A tyrosine is the only aromatic residue in a largely helical site rich in glutamate and lysine on the target, a putative quinol monooxygenase from Exiguobacterium. The binder is an antibody Fv. All structures and outcomes described here are computed predictions that no measurement has verified.

Target sequence: MKMYALIGKLVTRSGNRDKLVSILSEAAKEVGGIAGCEAYRVHVSLDEPDTVFVYEVWKSEETHQASLTIPEVKAYIDQARPILENVERIATLELRS

Starting binder: VH: DVQLQESGPSLVKPSQTLSLTCSVTGDIKTYYRWSWIRKFPGNRLEYMGYVDYRGDTGYNPSLKSRISITRDTSKNQYYLDLNSVTTEDTATYYCANLSVGYWGQGTLVTVSA VL: DIVLTQSPATLSVTPGNSVSLSCRASQSVEFNLHWYQQKSHESPRLLIKFADVLMSGIPSRFSGSGSGTDFTLSINSVETEDFGMYFCQQSGGDNYTFGGGTKLEIK

Computed backbone of the complex, before any changes:
Amino acid sequence: MKMYALIGKLVTRSGNRDKLVSILSEAAKEVGGIAGCEAYRVHVSLDEPDTVFVYEVWKSEETHQASLTIPEVKAYIDQARPILENVERIATLELRS
Amino acid sequence: DVQLQESGPSLVKPSQTLSLTCSVTGDIKTYYRWSWIRKFPGNRLEYMGYVDYRGDTGYNPSLKSRISITRDTSKNQYYLDLNSVTTEDTATYYCANLSVGYWGQGTLVTVSA
Amino acid sequence: DIVLTQSPATLSVTPGNSVSLSCRASQSVEFNLHWYQQKSHESPRLLIKFADVLMSGIPSRFSGSGSGTDFTLSINSVETEDFGMYFCQQSGGDNYTFGGGTKLEIK
Repeated sequence: MKMYALIGKLVTRSGNRDKLVSILSEAAKEVGGIAGCEAYRVHVSLDEPDTVFVYEVWKSEETHQASLTIPEVKAYIDQARPILENVERIATLELRS
Repeated sequence: DVQLQESGPSLVKPSQTLSLTCSVTGDIKTYYRWSWIRKFPGNRLEYMGYVDYRGDTGYNPSLKSRISITRDTSKNQYYLDLNSVTTEDTATYYCANLSVGYWGQGTLVTVSA
Repeated sequence: DIVLTQSPATLSVTPGNSVSLSCRASQSVEFNLHWYQQKSHESPRLLIKFADVLMSGIPSRFSGSGSGTDFTLSINSVETEDFGMYFCQQSGGDNYTFGGGTKLEIK
């Protein structure tokens, strides 16, 4: 069984990077125990001041999709939405080692 | 939508265990975490702890020696046990999902001889 | 525990006027500060998460601001339904804590 990983790029409205980090870090702390979630890591870009990257690892694509129906996950997404300019999945990955 | 209802005795004697149930009904979804919060006379709110989807718990350190939060997923019910109560435990007890902002109606528990 | 100090303890206002309620944390909670309203005989109602994110169904006359240790809840043009208790709550520490509350009452 090969794990499913993805890298998301989130660009905030100017000056909102640290708020997005607060939202995503709380989400990672409080719902990171969701069945099938193996990693959820929040990174700030050293190159772009309003940009955050998230690296996620899931047991399968199906477990990632199922997580999006969890009400708390939806709540954190909804709370982040007003401060986002752009969200892009920049890679979907298969874990090999 | 989801309805939360706390139930249990309204009067408990000192040194006994306070036991409450939170029943979650309505829209059937898998929620990750349920919490208990209490409100003392004089409007002071205190977070007590949570139980999550996996059955893991986290407790307020001031209560950790006396508190147990458990669940029965088949009944969609969440339980609070507070041991060795005193009159200082008189409060309105709420169950809640803080991430989504759902709160029950609350139930007043009086601890009196 | 992170202590949240709300001021003033009581705020008297004539409907139609605007108010600001203060919440100060004993150490930084970054943006992990949330606001609740509680009217008599009701459950707490979540107004704002993460300092300034207005919850669905909450009137736009409510707004929040601040980060770190200093936070403000603002109500523009207070309506009679807004009277009651207001609590801040933090989720930045290991243990969640609430402020002591501000009572908003009619002048």

Numbering runs sequentially along each chain, not by an antibody scheme. Binder residues are marked heavy or light, and all others belong to the target. Each trial starts from the best design so far, called the parent.

Q: Is light F31Y bad news for binding?

A: No, it is predicted to be good news, and the variant becomes the parent. Either ring at this CDR-L1 position rests against target Asp18, Lys19 and Ser22. The hydroxyl may suit these polar neighbours, though no new hydrogen bond appears.

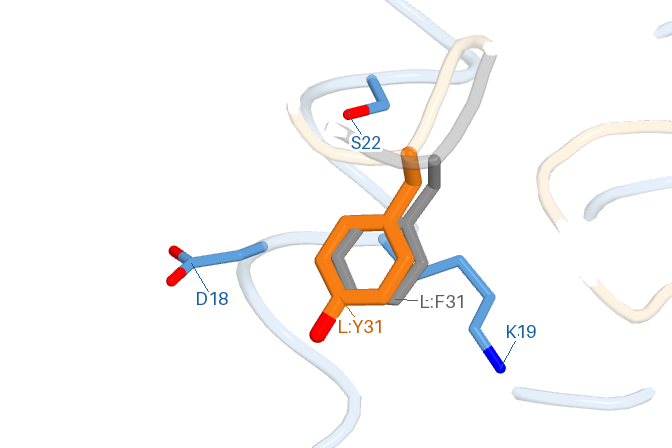
Light F31Y is shown with the old side chain gray, the new one orange, and target Asp18, Lys19 and Ser22 blue. Throughout, dashed lines are the polar contacts of just the one model drawn; the text counts only contacts that most of the models share.

Q: Does heavy Y31S + heavy R54N + light Y31F push affinity up or down?

A: Far down, in the prediction. In CDR-H1, heavy Tyr31 lies against target Pro71 and Glu72, whereas serine only grazes Glu72. In CDR-H2, heavy position 54 loses its hydrogen bond to the Gly33 backbone. Lost packing and the reversal of the previous replacement may both contribute.

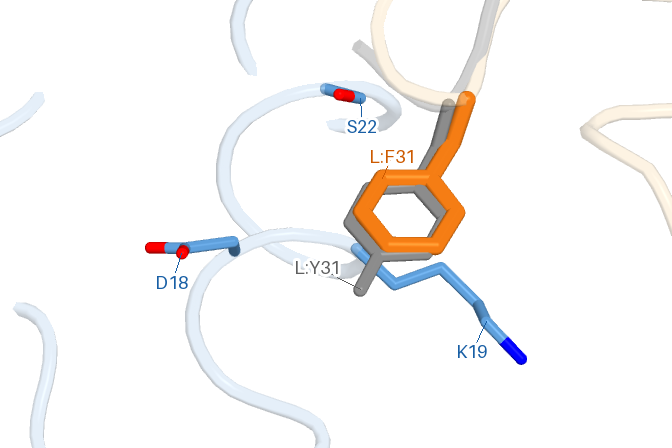
Light Y31F is shown beside target Asp18, Lys19 and Ser22.

Q: How does light D52N + light G93S affect recognition of the target?

A: Predicted recognition suffers greatly. Light Asp52 in CDR-L2 forms a salt bridge with target Lys19, which asparagine reduces to a hydrogen bond. Light position 93 in CDR-L3 only brushes Lys29 either way. The lost charge is a plausible cause, though glycine's flexibility may also matter.

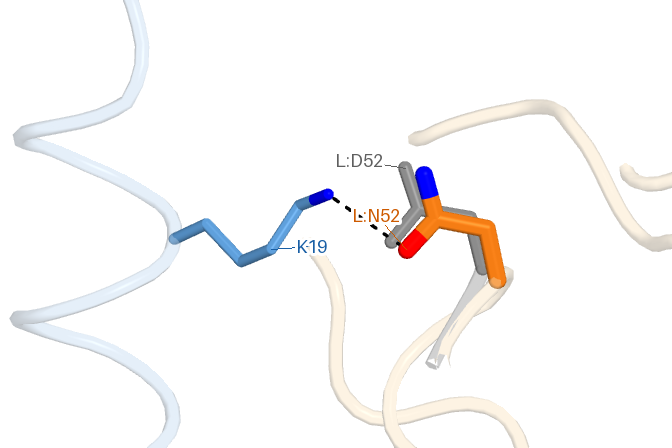
Light D52N is shown with target Lys19.

Q: Which binds more tightly, the heavy T30N variant or the parent?

A: The parent is predicted to. Threonine at this CDR-H1 position skims target Ile70 and Pro71, and asparagine adds only a faint touch on Glu72. Neighbouring heavy Lys29 comes away from Pro71, but these small shifts do not clearly explain the loss.

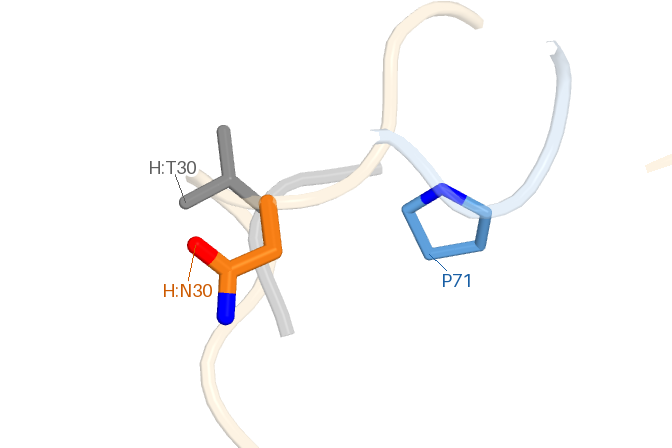
Heavy T30N is shown near target Pro71.

Q: Is heavy Y53R + light N32Q + light Y96K bad news for binding?

A: Yes, very bad news in the prediction, with no reliable placement of the binder. In the parent, heavy Tyr53 meets target Ile34 and the Ala35 backbone, light Asn32 hydrogen-bonds to Ser22 and Glu26, and light Tyr96 to Glu30. All these contacts are put at risk together, so blame cannot be assigned.

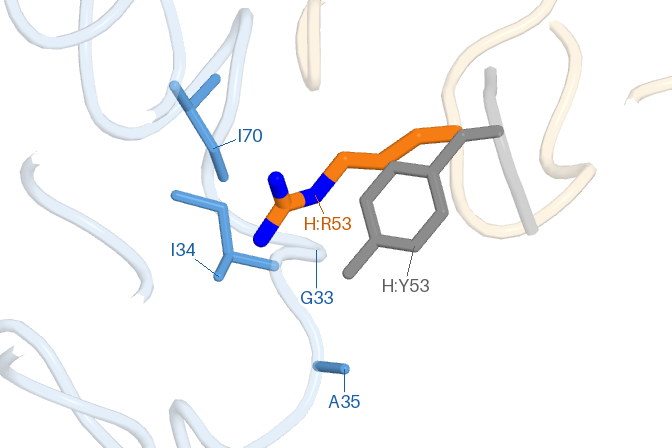
Heavy Y53R is laid onto the parent's pose beside target Gly33, Ile34, Ala35 and Ile70.

Q: Would you expect light N32D + light Y96P to move affinity up or down?

A: Down, as modelled. In CDR-L1, light Asp32 brings a negative charge close to target Glu26, where asparagine offers a hydrogen bond. In CDR-L3, light Pro96 gives up tyrosine's hydrogen bond and packing with Glu30. Both replacements remove donors from an acidic patch, which probably explains the decline.

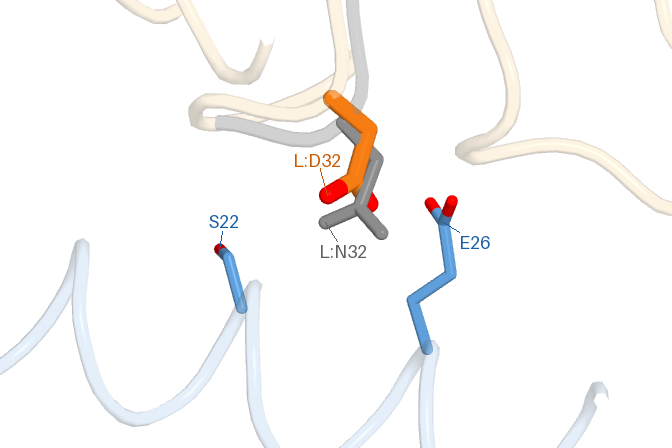
Light N32D is shown with target Ser22 and Glu26.

Q: What does heavy R54K + heavy V100Y + light Y31F do to recognition?

A: Computed recognition suffers severely, and the complex has no dependable pose. In the parent, heavy Arg54 bonds to the target's Gly33 backbone, and heavy Val100 in CDR-H3 sits against Pro71 and Glu72. Tyrosine may be too bulky to replace that valine, but the favorable light Tyr31 is removed too.

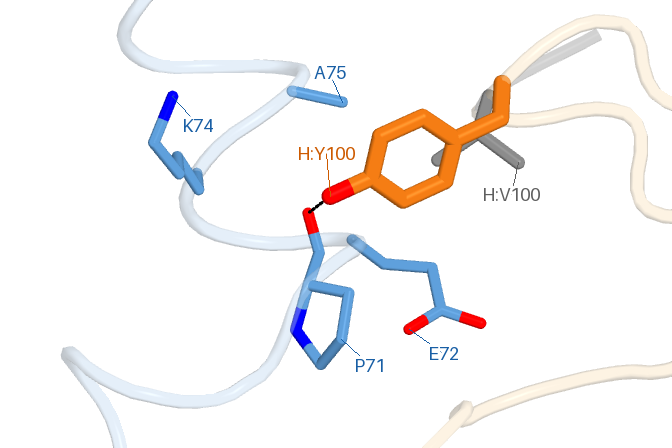
Heavy V100Y is shown among target Pro71, Glu72, Lys74 and Ala75.

Q: Compare light F50Y + light G93L with the parent: which binds more tightly?

A: The parent, by a wide predicted margin. In CDR-L2, light Tyr50 adds a hydrogen bond to target Glu26 but trades phenylalanine's contact with Tyr76 for Gln79. Light Leu93 finds no lasting partner, and heavy Tyr32 leaves Gly33 and Ile34. Even a new salt bridge from light Asp94 to target Lys29 apparently cannot offset the disturbed packing.

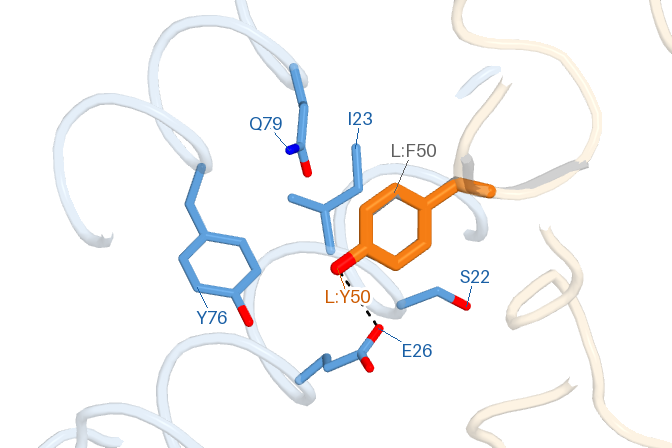
Light F50Y is shown with target Ser22, Ile23, Glu26, Tyr76 and Gln79.

Q: May I ask whether heavy T30Y + heavy Y31D is bad news for binding?

A: Yes, predicted binding is far worse, and the binder's position becomes uncertain. The parent's heavy Thr30 hardly reaches the target, while heavy Tyr31 covers Pro71 and Glu72. Swapping that ring for aspartate could both cost packing and repel Glu72, although the added bulk next door may share responsibility.

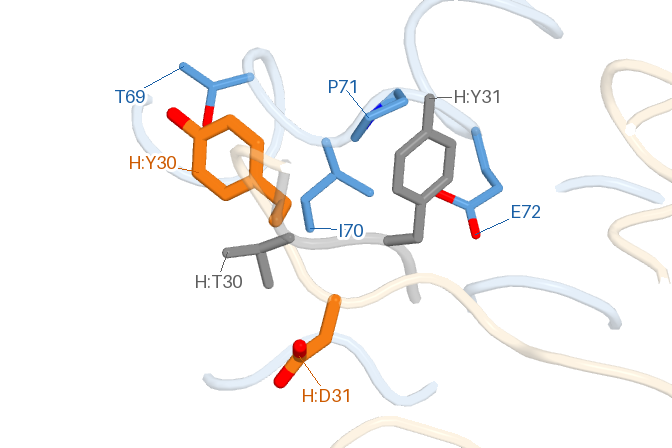
Heavy T30Y + heavy Y31D is laid onto the parent's pose near target Thr69, Ile70, Pro71 and Glu72.

Q: Does heavy T30M + heavy R33T + light V53T send affinity up or down?

A: Sharply down, by prediction. Heavy Arg33 in CDR-H1 holds target Glu30 through a salt bridge, packing and a hydrogen bond to its backbone. Threonine keeps only the main-chain bond to Glu72. Heavy Met30 makes no stable contact, while light Thr53 gains a hydrogen bond to Lys19. Losing arginine is the likeliest cause, though it is not tested alone.

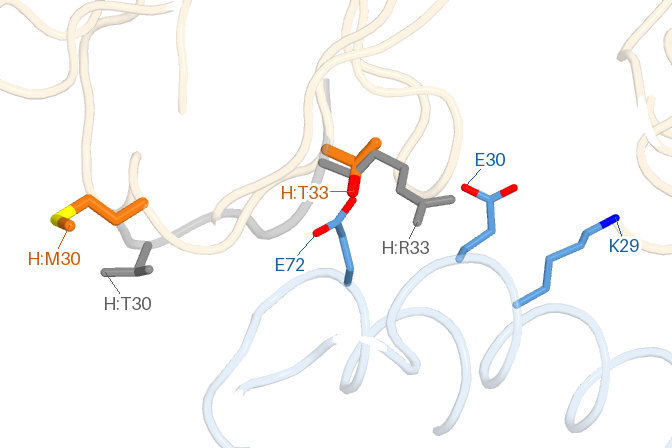
Heavy R33T + heavy T30M is shown with target Lys29, Glu30 and Glu72.

Q: Could you explain the effect of heavy N97H + light Y31K + light K49E on recognition?

A: Recognition is expected to suffer badly, and no trustworthy pose emerges. In the parent, heavy Asn97 in CDR-H3 hydrogen-bonds to target Glu72, and light Lys49 in the framework pairs with Glu26. Reversing that charge could repel Glu26, while lysine in place of light Tyr31 would sit near target Lys19, another like charge.

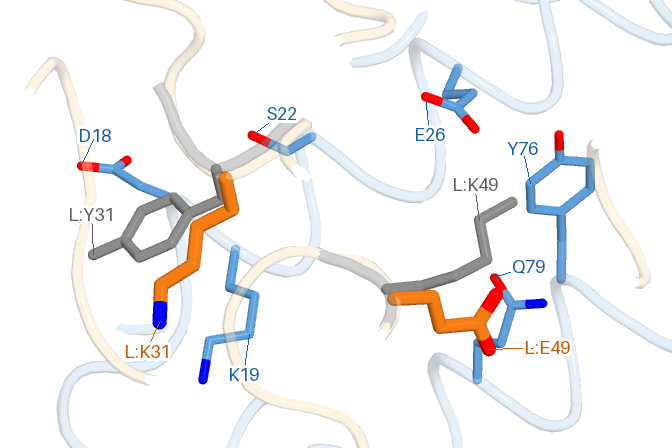
Light Y31K + light K49E is laid onto the parent's pose beside target Asp18, Lys19, Ser22, Glu26, Tyr76 and Gln79.

Q: Between the heavy R54N variant and the parent, which binds more tightly?

A: Neither; they look equivalent in the prediction, so the parent stays. Asparagine preserves arginine's hydrogen bond to the target's Gly33 backbone, which needs no charge. This suggests that the earlier loss with heavy Y31S + heavy R54N + light Y31F owes more to the other two replacements.

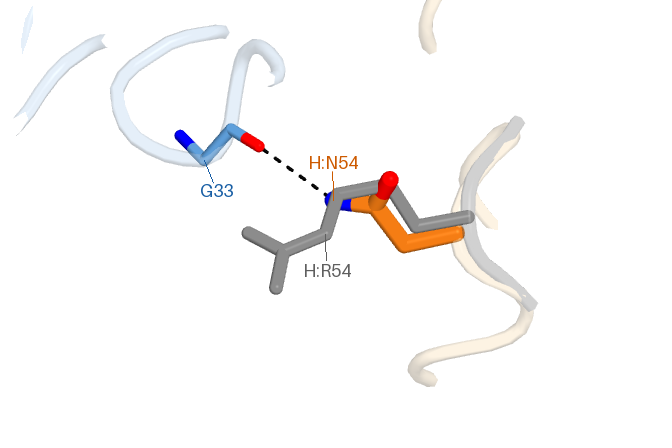
Heavy R54N is shown next to target Gly33.

Q: Is heavy R54W + heavy N97Y + light G93R bad news for binding?

A: Yes, modelled binding is much worse, with no convincing arrangement of the complex. Large rings replace heavy Arg54 and heavy Asn97, which hydrogen-bond to target Gly33 and Glu72, and arginine replaces a glycine near Lys29. Crowding and lost hydrogen bonds are plausible but unconfirmed reasons.

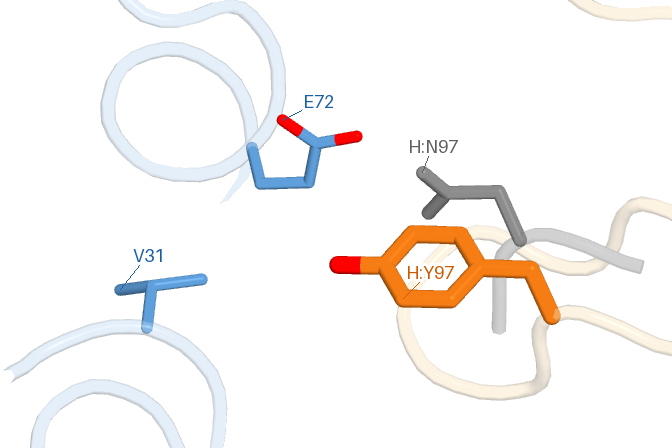
Heavy N97Y is shown with target Val31 and Glu72.

Q: In your opinion, does heavy S99L + light V53I push affinity up or down?

A: Up, as predicted here, and this variant becomes the parent. In CDR-H3, heavy Leu99 gives up serine's hydrogen bonds to target Tyr76 and Gln79, keeps the packing against Glu72 and Tyr76, and reaches Glu30. Light Ile53 in CDR-L2 leans on Gln79, as valine does. Fuller nonpolar packing seems to outweigh the lost bonds, though the credit cannot be divided.

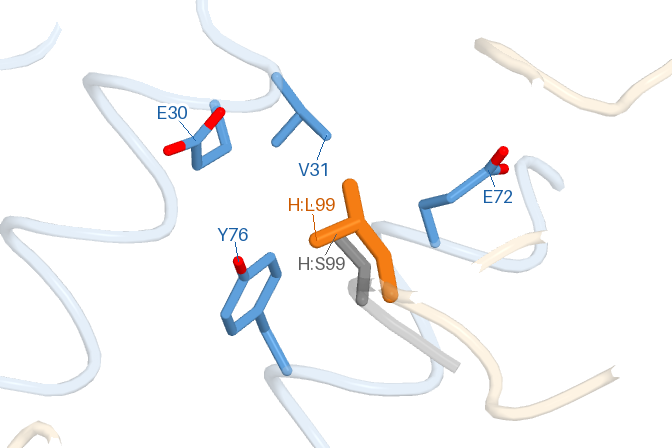
Heavy S99L is shown among target Glu30, Val31, Glu72 and Tyr76.

Q: How does recognition respond to heavy T30V + heavy Y53L + heavy R54N?

A: Predicted recognition improves, and all three replacements pass into the parent. Heavy Val30 touches target Pro71 more lightly than threonine, while heavy Lys29 regains its contact there. Heavy Leu53 drops tyrosine's bond to the Ala35 backbone, and heavy Asn54 keeps the bond to Gly33 without arginine's packing. These mostly reduced contacts do not explain the gain.

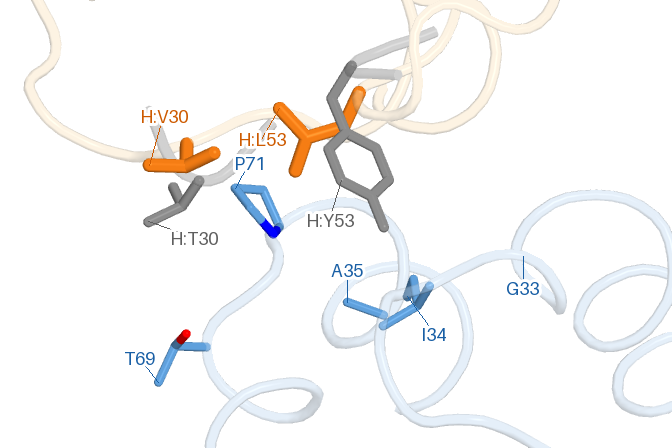
Heavy T30V + heavy Y53L is shown with target Gly33, Ile34, Ala35, Thr69 and Pro71.

Q: Compare heavy N54L + light Y96I with the parent: which holds the target more tightly?

A: The parent is expected to, by far. Heavy Leu54 settles against target Ile34 but cannot supply the side-chain hydrogen bond to Gly33. Light Ile96 loses the bond to Glu30, and heavy Leu99 also comes away from that residue. Nonpolar side chains appear to be poor substitutes for this pair of donors.

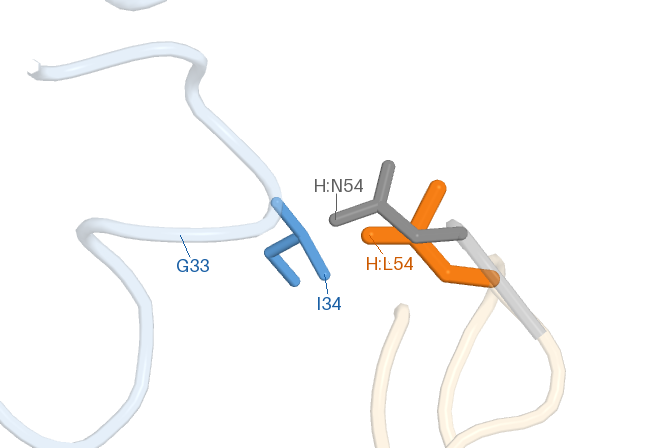
Heavy N54L is shown beside target Gly33 and Ile34.

Q: Would heavy L99D + light F50M be bad news for binding?

A: Yes, the predicted loss is large. Heavy Asp99 hydrogen-bonds to target Tyr76 but, unlike leucine, places a negative charge near Glu26 and Glu30. Light Met50 contacts Ser22 and Ile23, missing the ring's contacts with Glu26, Tyr76 and Gln79. Repulsion and thinner packing probably both count.

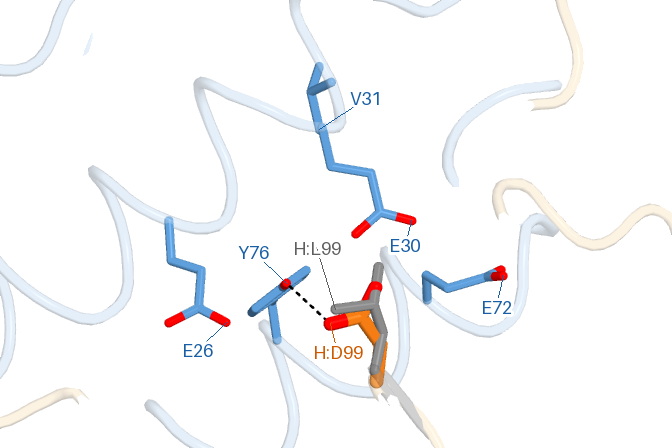
Heavy L99D is shown with target Glu26, Glu30, Val31, Glu72 and Tyr76.

Q: Does light K49R move affinity up or down?

A: Neither direction, the prediction suggests, so the parent is kept. Lysine in this parent only rests against target Gln79. Arginine adds a hydrogen bond there and a salt bridge to Glu26, but heavy Leu99 loses touch with Glu30. The changes may cancel.

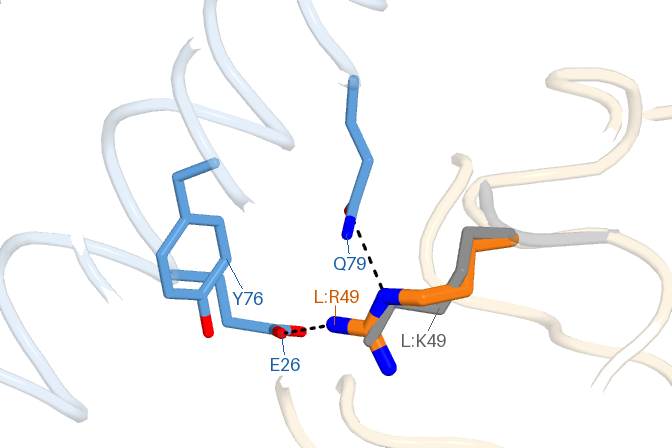
Light K49R is shown near target Glu26, Tyr76 and Gln79.

Q: Which design is best overall?

A: It carries heavy T30V + Y53L + R54N + S99L and light F31Y + V53I, and is predicted to bind far better than the start, with a confidently modelled interface.

Final binder: VH: DVQLQESGPSLVKPSQTLSLTCSVTGDIKVYYRWSWIRKFPGNRLEYMGYVDLNGDTGYNPSLKSRISITRDTSKNQYYLDLNSVTTEDTATYYCANLLVGYWGQGTLVTVSA VL: DIVLTQSPATLSVTPGNSVSLSCRASQSVEYNLHWYQQKSHESPRLLIKFADILMSGIPSRFSGSGSGTDFTLSINSVETEDFGMYFCQQSGGDNYTFGGGTKLEIK

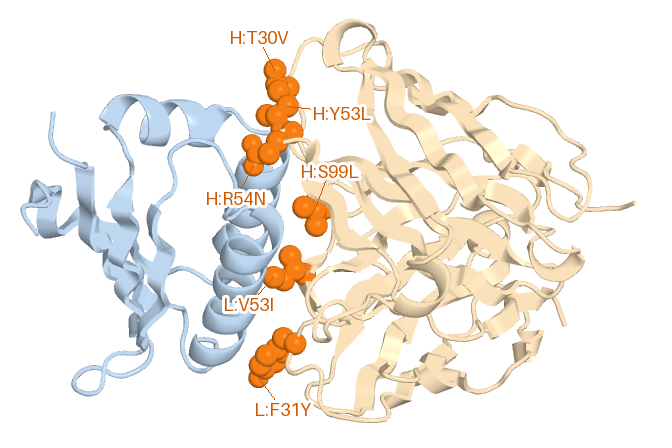
The whole final complex shows the target in pale blue, the binder in pale orange, and side chains that differ from the start as orange spheres.

Q: What does this target want from a binder?

A: The predictions favor hydrogen-bond donors and complementary charges facing its charged residues. Heavy Arg33 and light Tyr96 serve target Glu30, heavy Asn97 serves Glu72, light Asn32 and light Ser91 serve Glu26, and light Asp52 pairs with Lys19. Lysine or arginine suits light position 49, and arginine or asparagine suits heavy position 54, opposite the Gly33 backbone.

They also favor close packing along the helices: heavy Tyr31 and heavy Val100 over target Pro71 and Glu72, light Phe50 across Ile23 and Tyr76, and heavy Leu99 against Tyr76 together with light Ile53 against Gln79. At light position 31, beside Asp18, Lys19 and Ser22, tyrosine is preferred to phenylalanine.

The predictions disfavor acidic side chains near the target's glutamates, removal of Glu30's polar partners, and bulky rings at heavy positions 97 and 100. Most of these lessons come from combined replacements, so the overall pattern is firmer than the verdict on any single position.